Mutations in a minibinder against RimM

The target is ribosome maturation factor RimM from Mycobacterium leprae.

Target sequence: MHAHGALLELTIGRVVKAHGIGGEVVVEIRTDDPASRFCPGNILRAKDFPRGGPERRYTVVYAREHGARLLVRLAGVSDRDAADALRGSLFVIDSLDLPPIDEPDTYYDHQLEGLQVRTMMGRDVGVVAEVLHTAAGELLAVRCDSGEVLVPFVGAIVKLVSLDDGIVEIDPPKGLLDL

Starting binder sequence: SPENKATINNDVLFSIEQMDQLFKLIKEFYKEAEKGDIEEAFKKYLSKIEDYIEELKKIISEEDAEEGYLFFRAILEEYKKRLLRKRREEELRR

Predicted starting complex, target first:
């Protein structure tokens, strides 16, 4: 059984390169809310990919938008050599740091990813691999032995989502699963 | 994005029989496209979906029919993308 409220680390940014000689880093944005995540005074948790090792912590002095990226000044990162040492580092948050969802029938993508999908009649379908966001709504991409099935995230089809049990139950239209 | 959310859409007004018919068309598209011209199959089956949606306008409002059309078009487009990716990967292995 998974621990309740399974803890995941979610990436909010990646250091691409040093900027200038004063210690700024260019950060590829991996969050919809960079202003909140990279707010001055926040402590960022950084991990080296793929080496591992202990996480490091950096306090944001400032962050400003620069095209599709951020320019970030971190306390203690004061020259190009220090900034270059951060190349490739990932900034992460715990999944539990996101605000709880109090709206019914609403889930973070990461809560849905990994859930086991089965039909109301007991047929095992597969595992949610990805949540697809289209202009017309959301689809669950369900990985199964025969490939991938796209399940509309609609009440007529999705009858139960249980995060505690790790499952999604569906009542599929006839052609949904026969691909 | 870690902040992305999905909500179960309870406003889809298609009946089970209507959804069964639409998924039958998607299944036929997938089978035909998998062994043939993906773009030609897409155009053919998108047209069939459009024709069926026009018939539904006799029973449901135009607004509800259009919402359903956009949804099923999105499903068809996602399957087309996956087939194109699969075919491209197979060609690169040669």
């Amino acid at each position: 059984m998974h621990a309740h409220g399974a803890l995941l680390e979610l990436t909010i940014g990646r250091v691409v390169k040093a900027h200038g000689i004063g210690g700024e880093v260019v950060v590829e944005i991996r969050t919809d809310d960079p202003a909140s995540r990279f707010c001055p005074g926040n402590i960022l948790r950084a991990k080296d990919f793929p080496r591992g090792g202990p996480e490091r912590r950096y306090t944001v002095v400032y962050a400003r938008e620069h095209g599709a990226r951020l320019l970030v000044r971190l306390a203690g990162v004061s020259d190009r050599d220090a900034a270059d040492a951060l190349r490739g580092s990932l900034f992460v948050i715990d999944s539990l740091d996101l605000p709880p969802i109090d709206e019914p029938d609403t889930y973070y993508d990461h809560q849905l990813e990994g859930l086991q999908v089965r039909t109301m009649m007991g047929r095992d379908v597969g595992v949610v691999a990805e949540v697809l966001h289209t202009a017309a709504g959301e689809l669950l991409a369900v990985r199964c032995d025969s490939g991938e099935v796209l399940v509309p995230f609609v009440g007529a089809i999705v009858k139960l989502v249980s995060l505690d049990d790790g499952i999604v139950e569906i009542d599929p239209p006839k052609g949904l699963l026969d691909l | 994005s870690p902040e992305n959310k999905a909500t179960i859409n309870n406003d889809v007004l298609f009946s089970i029989e209507q959804m069964d018919q639409l998924f039958k068309l998607i299944k036929e598209f997938y089978k035909e496209a998998e062994k043939g011209d993906i773009e030609e199959a897409f155009k053919k089956y998108l047209s069939k979906i459009e024709d069926y949606i026009e018939e539904l306008k006799k029973i449901i409002s135009e607004e509800d029919a259009e919402e359903g059309y956009l949804f099923f078009r999105a499903i068809l487009e996602e399957y087309k993308k996956r087939l194109l990716r699969k075919r491209r990967e197979e060609e690169l292995r040669r």

All structures and effects here are computed by modelling the complex and rating its interface, not measured.

1. The first mutant changes binder glutamate 3 to lysine, threonine 7 to lysine and asparagine 10 to arginine. Glu3 hydrogen-bonds to target Thr31 and Asp32 and pairs with Arg37, Thr7 bonds to target Thr106, and Asn10 grazes target Asp105. Predicted affinity is essentially unchanged, so the starting design stays. Lys3 moves to target His133, while Lys7 lies against target Asp105 and Arg10 forms a salt bridge with it. These gains may simply offset the lost bonds.

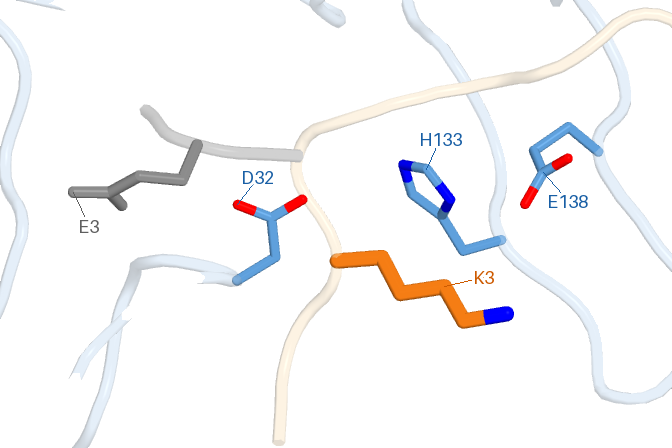
Glutamate 3 (gray, from the old binder overlaid on the new pose) to lysine (orange), with target Asp32, His133 and Glu138 in blue. The close-ups each come from a single predicted structure, whose polar contacts are dashed; the text follows the consensus of the predictions, so the two can differ.

2. In the binder's first helix, the mutation is aspartate 20 to glutamate. Asp20 rests against target Lys174 and hydrogen-bonds to its backbone. The predicted effect is neutral, and the mutation is set aside. Glu20 keeps that bond and also reaches target Pro173, suggesting that either acid fits here.

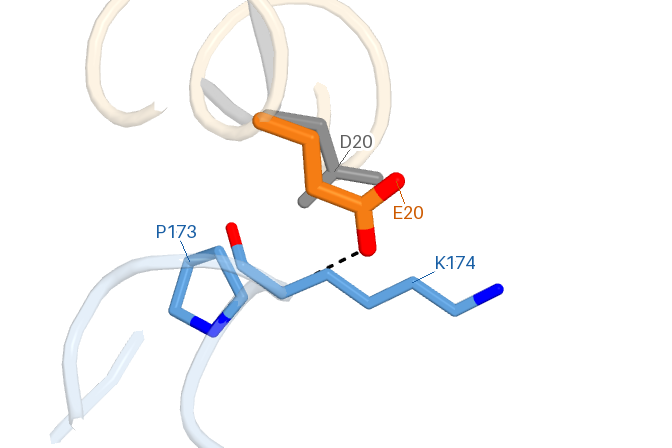
Aspartate 20 to glutamate, with target Pro173 and Lys174.

3. Glutamate 3 to lysine, threonine 7 to lysine and asparagine 10 to arginine return, joined by tyrosine 30 to isoleucine. Tyr30, in the first helix, leans on target Leu179. Predicted affinity rises slightly, making this the best design so far. Arg10 again pairs with target Asp105, while Ile30 only brushes target Leu179. Comparison with the first mutant points to Ile30 for the small gain, although its reduced contact does not explain why.

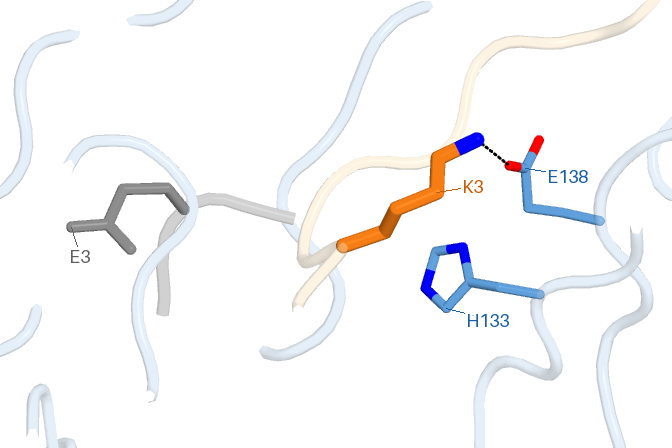
Glutamate 3 to lysine, with the old binder overlaid on the new pose beside target His133 and Glu138.

4. This mutant combines methionine 19 to valine in the first helix with phenylalanine 71 to isoleucine and arginine 82 to leucine in the third. Met19 touches target Ile157 and Pro173, Phe71 covers target Ala136, Gly137, Leu139, Pro152 and Val154, and Arg82 pairs with target Glu148. Predicted affinity falls steeply, and none is kept. Val19 loses target Ile157, Ile71 scarcely reaches its patch, and Leu82 cannot form the salt bridge. This mutant alone cannot show which loss matters.

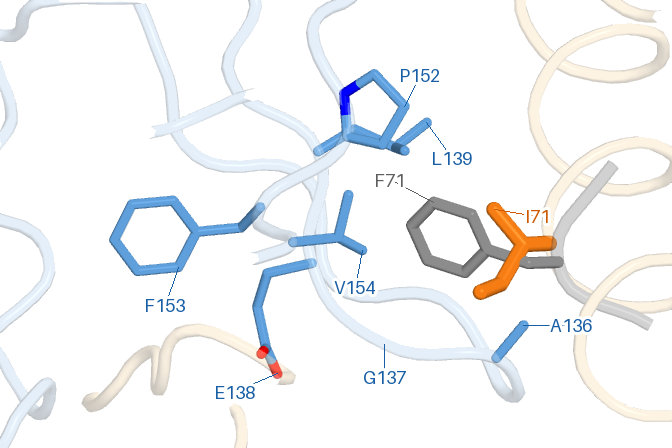
Phenylalanine 71 to isoleucine, with target Ala136, Leu139, Pro152 and Val154.

5. The mutations are isoleucine 16 to glutamine, aspartate 20 to glutamate and arginine 73 to lysine. In the first helix, Ile16 touches target Pro173 and Asp20 bonds to the target backbone at Lys174 and Gly175; Arg73, in the third, has no consistent contact. The predicted effect is positive, and all three are carried forward. Gln16 stays against Pro173 and adds hydrogen bonds to the backbone of target Ala156 and to both the backbone and side chain of target Asp171. Glu20 loses the backbone bonds and Lys73 finds no steady partner, so Gln16 is a plausible but unproven contributor.

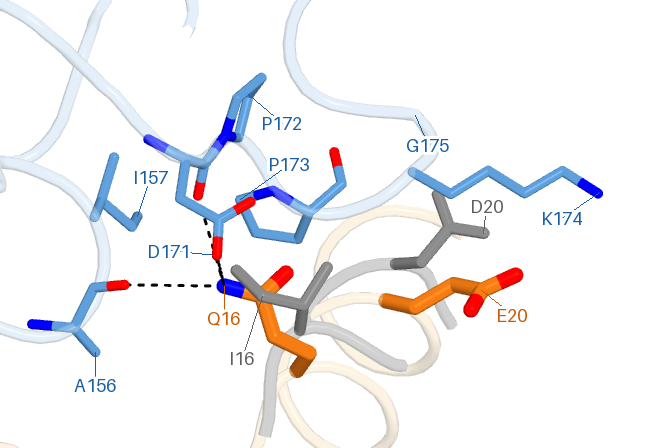
Isoleucine 16 to glutamine and aspartate 20 to glutamate, with target Ala156, Asp171, Pro173 and Lys174.

6. Next come alanine 6 to serine, lysine 7 to threonine, isoleucine 8 to leucine and glutamine 16 to leucine. Ala6, in the binder's short strand, pairs its backbone with target Tyr107 and touches target Glu138 and Phe153. Lys7 and Ile8 meet target Asp105, and Gln16 bonds to target Ala156 and Asp171. Predicted affinity falls, and the mutant is dropped. Ser6 and Leu8 preserve their backbone pairing, but Leu16 cannot make glutamine's hydrogen bonds, and binder Asn9 loses its bond to target Phe153. Either loss could contribute.

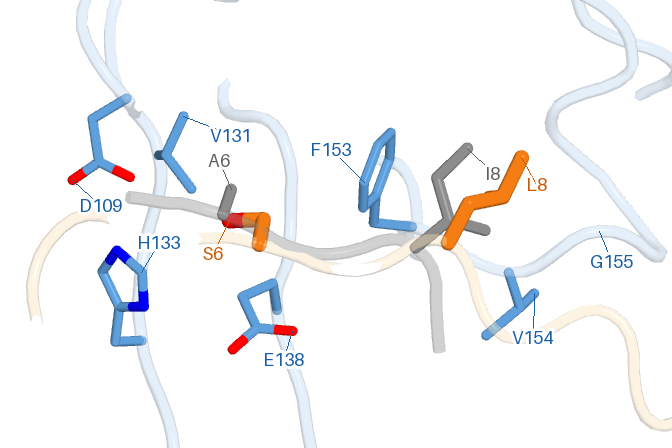
Alanine 6 to serine and isoleucine 8 to leucine, with target Glu138, Phe153 and Val154.

7. The loops flanking the binder's strand receive lysine 3 to aspartate, asparagine 4 to arginine and isoleucine 8 to leucine. Lys3 touches target His133, Asn4 pairs its backbone with target Asp109, and Ile8 lies against target Asp105, Phe153 and Val154. The predicted effect is negative, so the best design so far stands. Asp3 pairs with target Arg37 but sits near the like charge of target Asp32, and binder Gln16 loses contact with target Ala156 and Pro173. Repulsion and these lost contacts are possible causes.

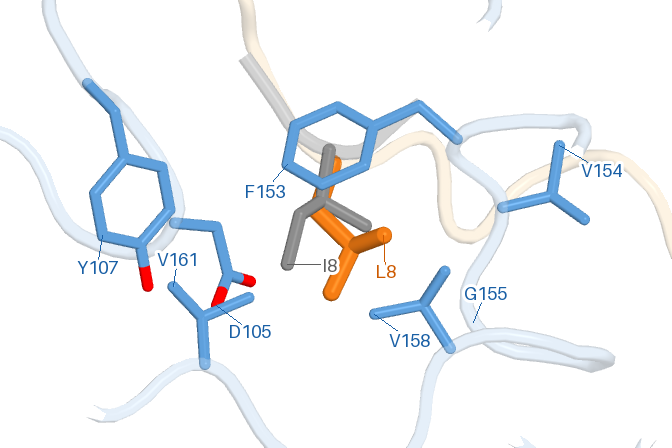
Isoleucine 8 to leucine, with target Asp105, Phe153, Val154 and Val158.

8. The sole mutation is phenylalanine 71 to valine, replacing the ring that spans target Ala136, Gly137, Leu139, Pro152 and Val154. Predicted affinity rises, and Val71 joins the best design so far. Valine makes only glancing contact, while nearby binder Ile75 now reaches target Pro152. Removing the ring may let the third helix settle more comfortably, though the contacts give little explanation for the gain.

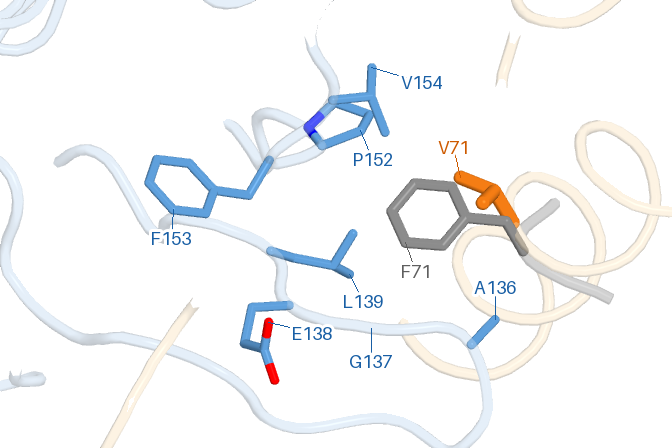
Phenylalanine 71 to valine, with target Ala136, Leu139, Pro152 and Val154.

9. This mutant changes lysine 3 to glutamine. By now Lys3 only skims target Asp32, Asp109 and His133. Predicted affinity holds steady, and lysine stays. Gln3 lies against target Leu10, Thr31 and Leu98 and bonds to the backbone of Thr11. The binder's amino terminus apparently has several placements of similar value.

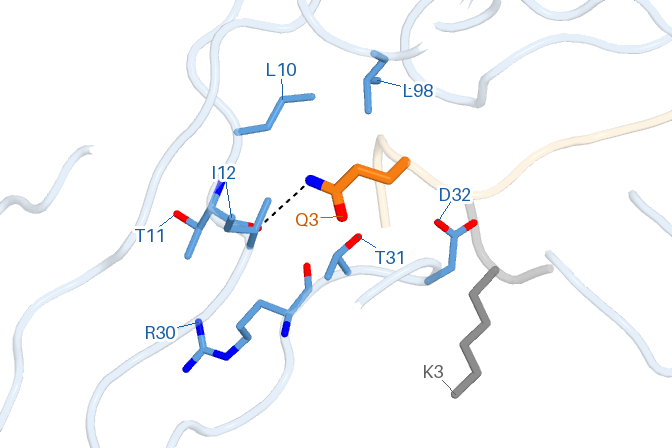
Lysine 3 to glutamine, with the old binder overlaid on the new pose beside target Leu10, Thr11, Thr31 and Leu98.

10. Serine 1 to arginine, lysine 5 to methionine, asparagine 9 to tryptophan and glutamine 16 to lysine are made together. Ser1 has no steady partner, and Lys5 rests on target Ile101, Thr106 and Tyr108. Asn9 pairs its backbone with target Phe153 and Gly155, and Gln16 meets target Asp171 and Pro173. The predicted effect is negative, and all are discarded. Met5 keeps lysine's contacts, while Arg1 and Lys16 form salt bridges with target Glu138 and Asp171, respectively. However, Trp9 loses the Phe153 bond and Lys16 gives up glutamine's backbone bond and packing, which may outweigh the new charge pairs.

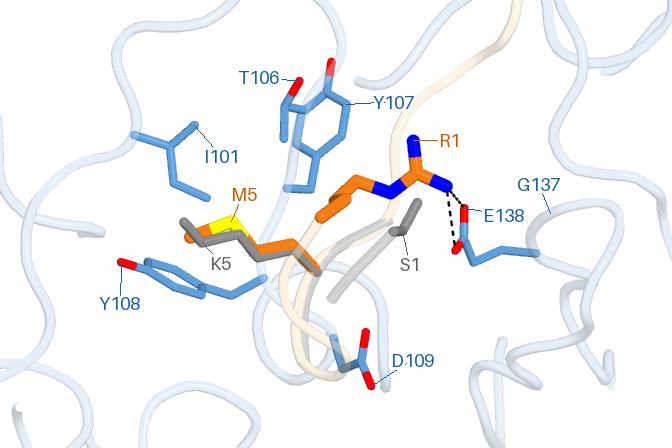
Lysine 5 to methionine and serine 1 to arginine, with target Ile101, Thr106, Tyr108 and Glu138.

11. The mutations are lysine 5 to valine, alanine 6 to aspartate and arginine 10 to histidine. Lys5 and Ala6 lie along the target strand from Thr106 to Tyr108, and Arg10 pairs with target Asp105. Predicted affinity falls, leaving the best design so far in place. Val5 takes over the backbone bond to target Tyr107, binder residues 4, 7 and 8 lose backbone bonds, and His10 lacks the salt bridge. The strand seems to slip out of register, perhaps because aspartate is poorly suited beside target Glu138 and Phe153.

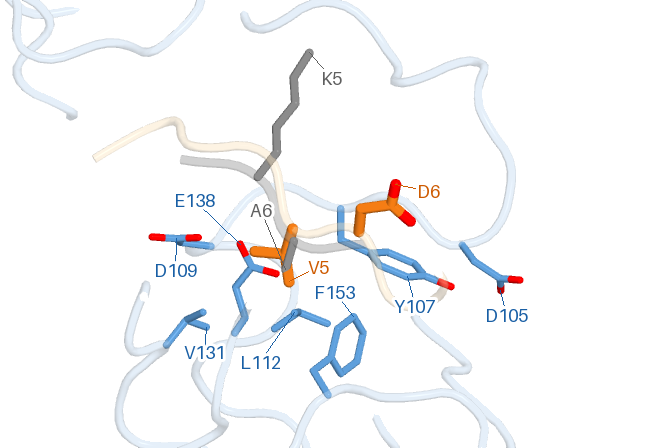
Lysine 5 to valine and alanine 6 to aspartate, with target Tyr107, Glu138 and Phe153.

12. This mutant carries serine 1 to arginine, asparagine 4 to arginine and isoleucine 8 to leucine. Ser1 lacks a stable contact, while Asn4 and Ile8 pair their backbones with target Asp109 and Asp105. Little changes in predicted affinity, and the mutant is not adopted. Both backbone bonds survive, Arg4 touches target His133, and Leu8 extends to target Gly155 and Val158. The pairing may matter more here than extra side-chain contact.

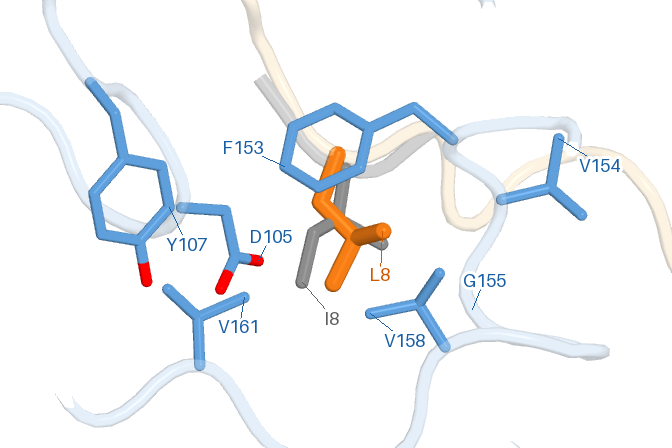
Isoleucine 8 to leucine, with target Asp105, Phe153, Gly155 and Val158.

13. Arginine 82 to leucine now appears alone. Arg82 forms a salt bridge with target Glu148 and lies against target Leu150. The predicted effect is negligible, and arginine remains. Leu82 retains the Leu150 contact, so the salt bridge appears dispensable, and its loss is unlikely by itself to explain the fourth mutant.

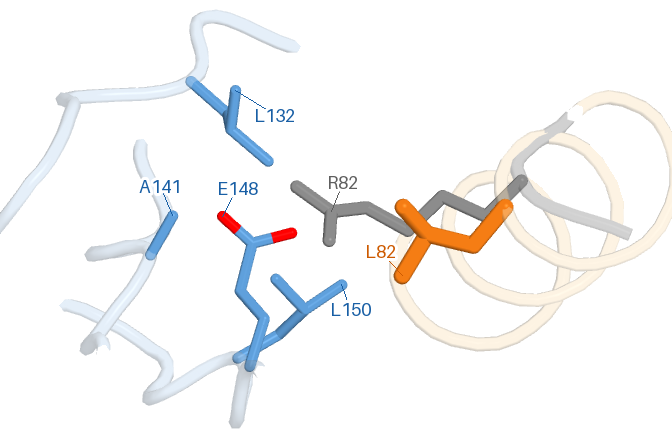
Arginine 82 to leucine, with target Leu132, Glu148 and Leu150.

14. Proline 2 to asparagine accompanies alanine 6 to tyrosine and glutamine 16 to phenylalanine. Pro2 grazes target Asp32, Ala6 sits against target Glu138 and Phe153, and Gln16 bonds to the backbone of target Asp171. Predicted affinity falls, and none is retained. Tyr6 reaches target Asp32 and His133 but leaves Phe153, binder Asn4 loses its pairing with target Asp109, and Phe16 packs without a hydrogen bond. Crowding along the strand and the missing bond at position 16 may both play a part.

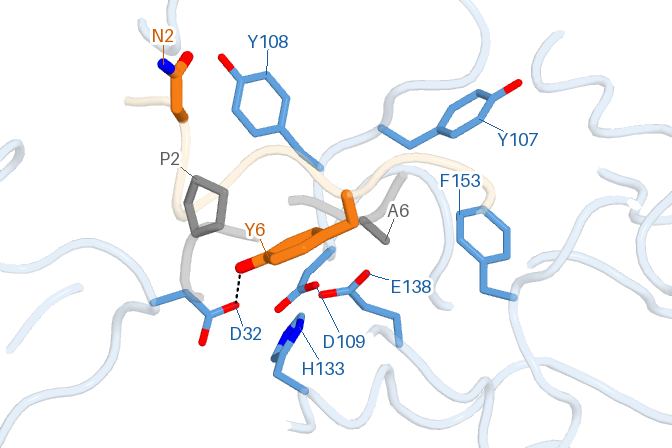
Alanine 6 to tyrosine and proline 2 to asparagine, with target Asp32, Tyr107, Asp109 and His133.

15. The mutation is methionine 19 to isoleucine, where Met19 contacts target Ala156, Ile157 and Pro173. The predicted effect is negative, so methionine stays. Of those partners, Ile19 keeps only Pro173, and neighboring binder Gln16 loses its bond to target Asp171. Like valine in the fourth mutant, this shorter, branched side chain probably lacks the reach of methionine.

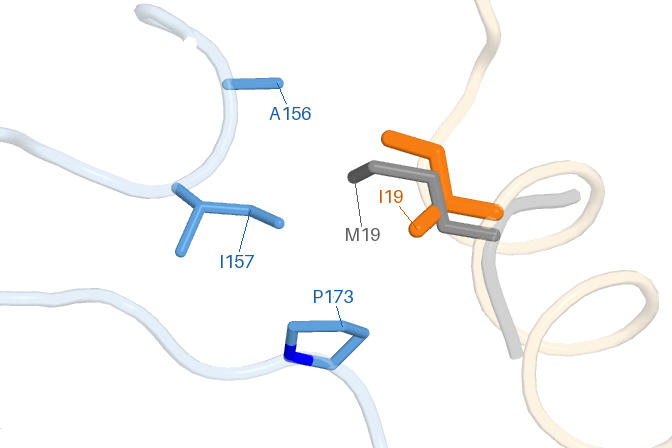
Methionine 19 to isoleucine, with target Ala156, Ile157 and Pro173.

The best design overall is the eighth mutant, whose predicted affinity is far above that of the start and whose interface is modelled with confidence. It differs from the start by Lys3, Lys7, Arg10, Gln16, Glu20, Ile30, Val71 and Lys73.

Final binder sequence: SPKNKAKINRDVLFSQEQMEQLFKLIKEFIKEAEKGDIEEAFKKYLSKIEDYIEELKKIISEEDAEEGYLVFKAILEEYKKRLLRKRREEELRR

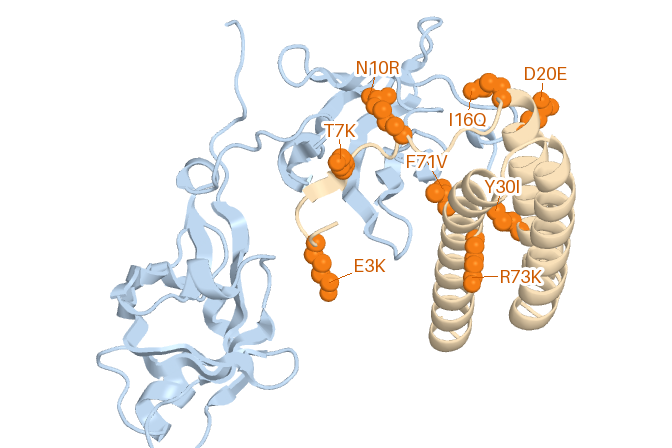
The final complex, with the target pale blue, the binder pale orange and side chains that differ from the start as orange spheres.

The predictions favor a binder whose residues 4 to 9 pair through their backbone with target Asp105, Tyr107, Asp109, Phe153 and Gly155. Small alanine suits position 6, with Lys5 and Asn9 nearby and Arg10 facing target Asp105, although these preferences come from combined mutations. In the first helix, they favor long, flexible methionine at 19 and glutamine at 16 to bond with the target backbone. Every mutant replacing Gln16 lowers predicted affinity, though always alongside other mutations. Smaller aliphatic side chains are preferred to the original rings at binder position 71, where valine serves, and slightly at position 30.

Binder Phe23, Ile75 and Tyr79 cover a hydrophobic target surface that includes Leu139, Leu150, Pro152 and Leu179, but no mutant tests them. The predictions argue against short, branched residues at 19 and, less certainly, bulky or acidic residues at 6. They show little reward for extra contacts at the binder's amino terminus or for the salt bridge at position 82.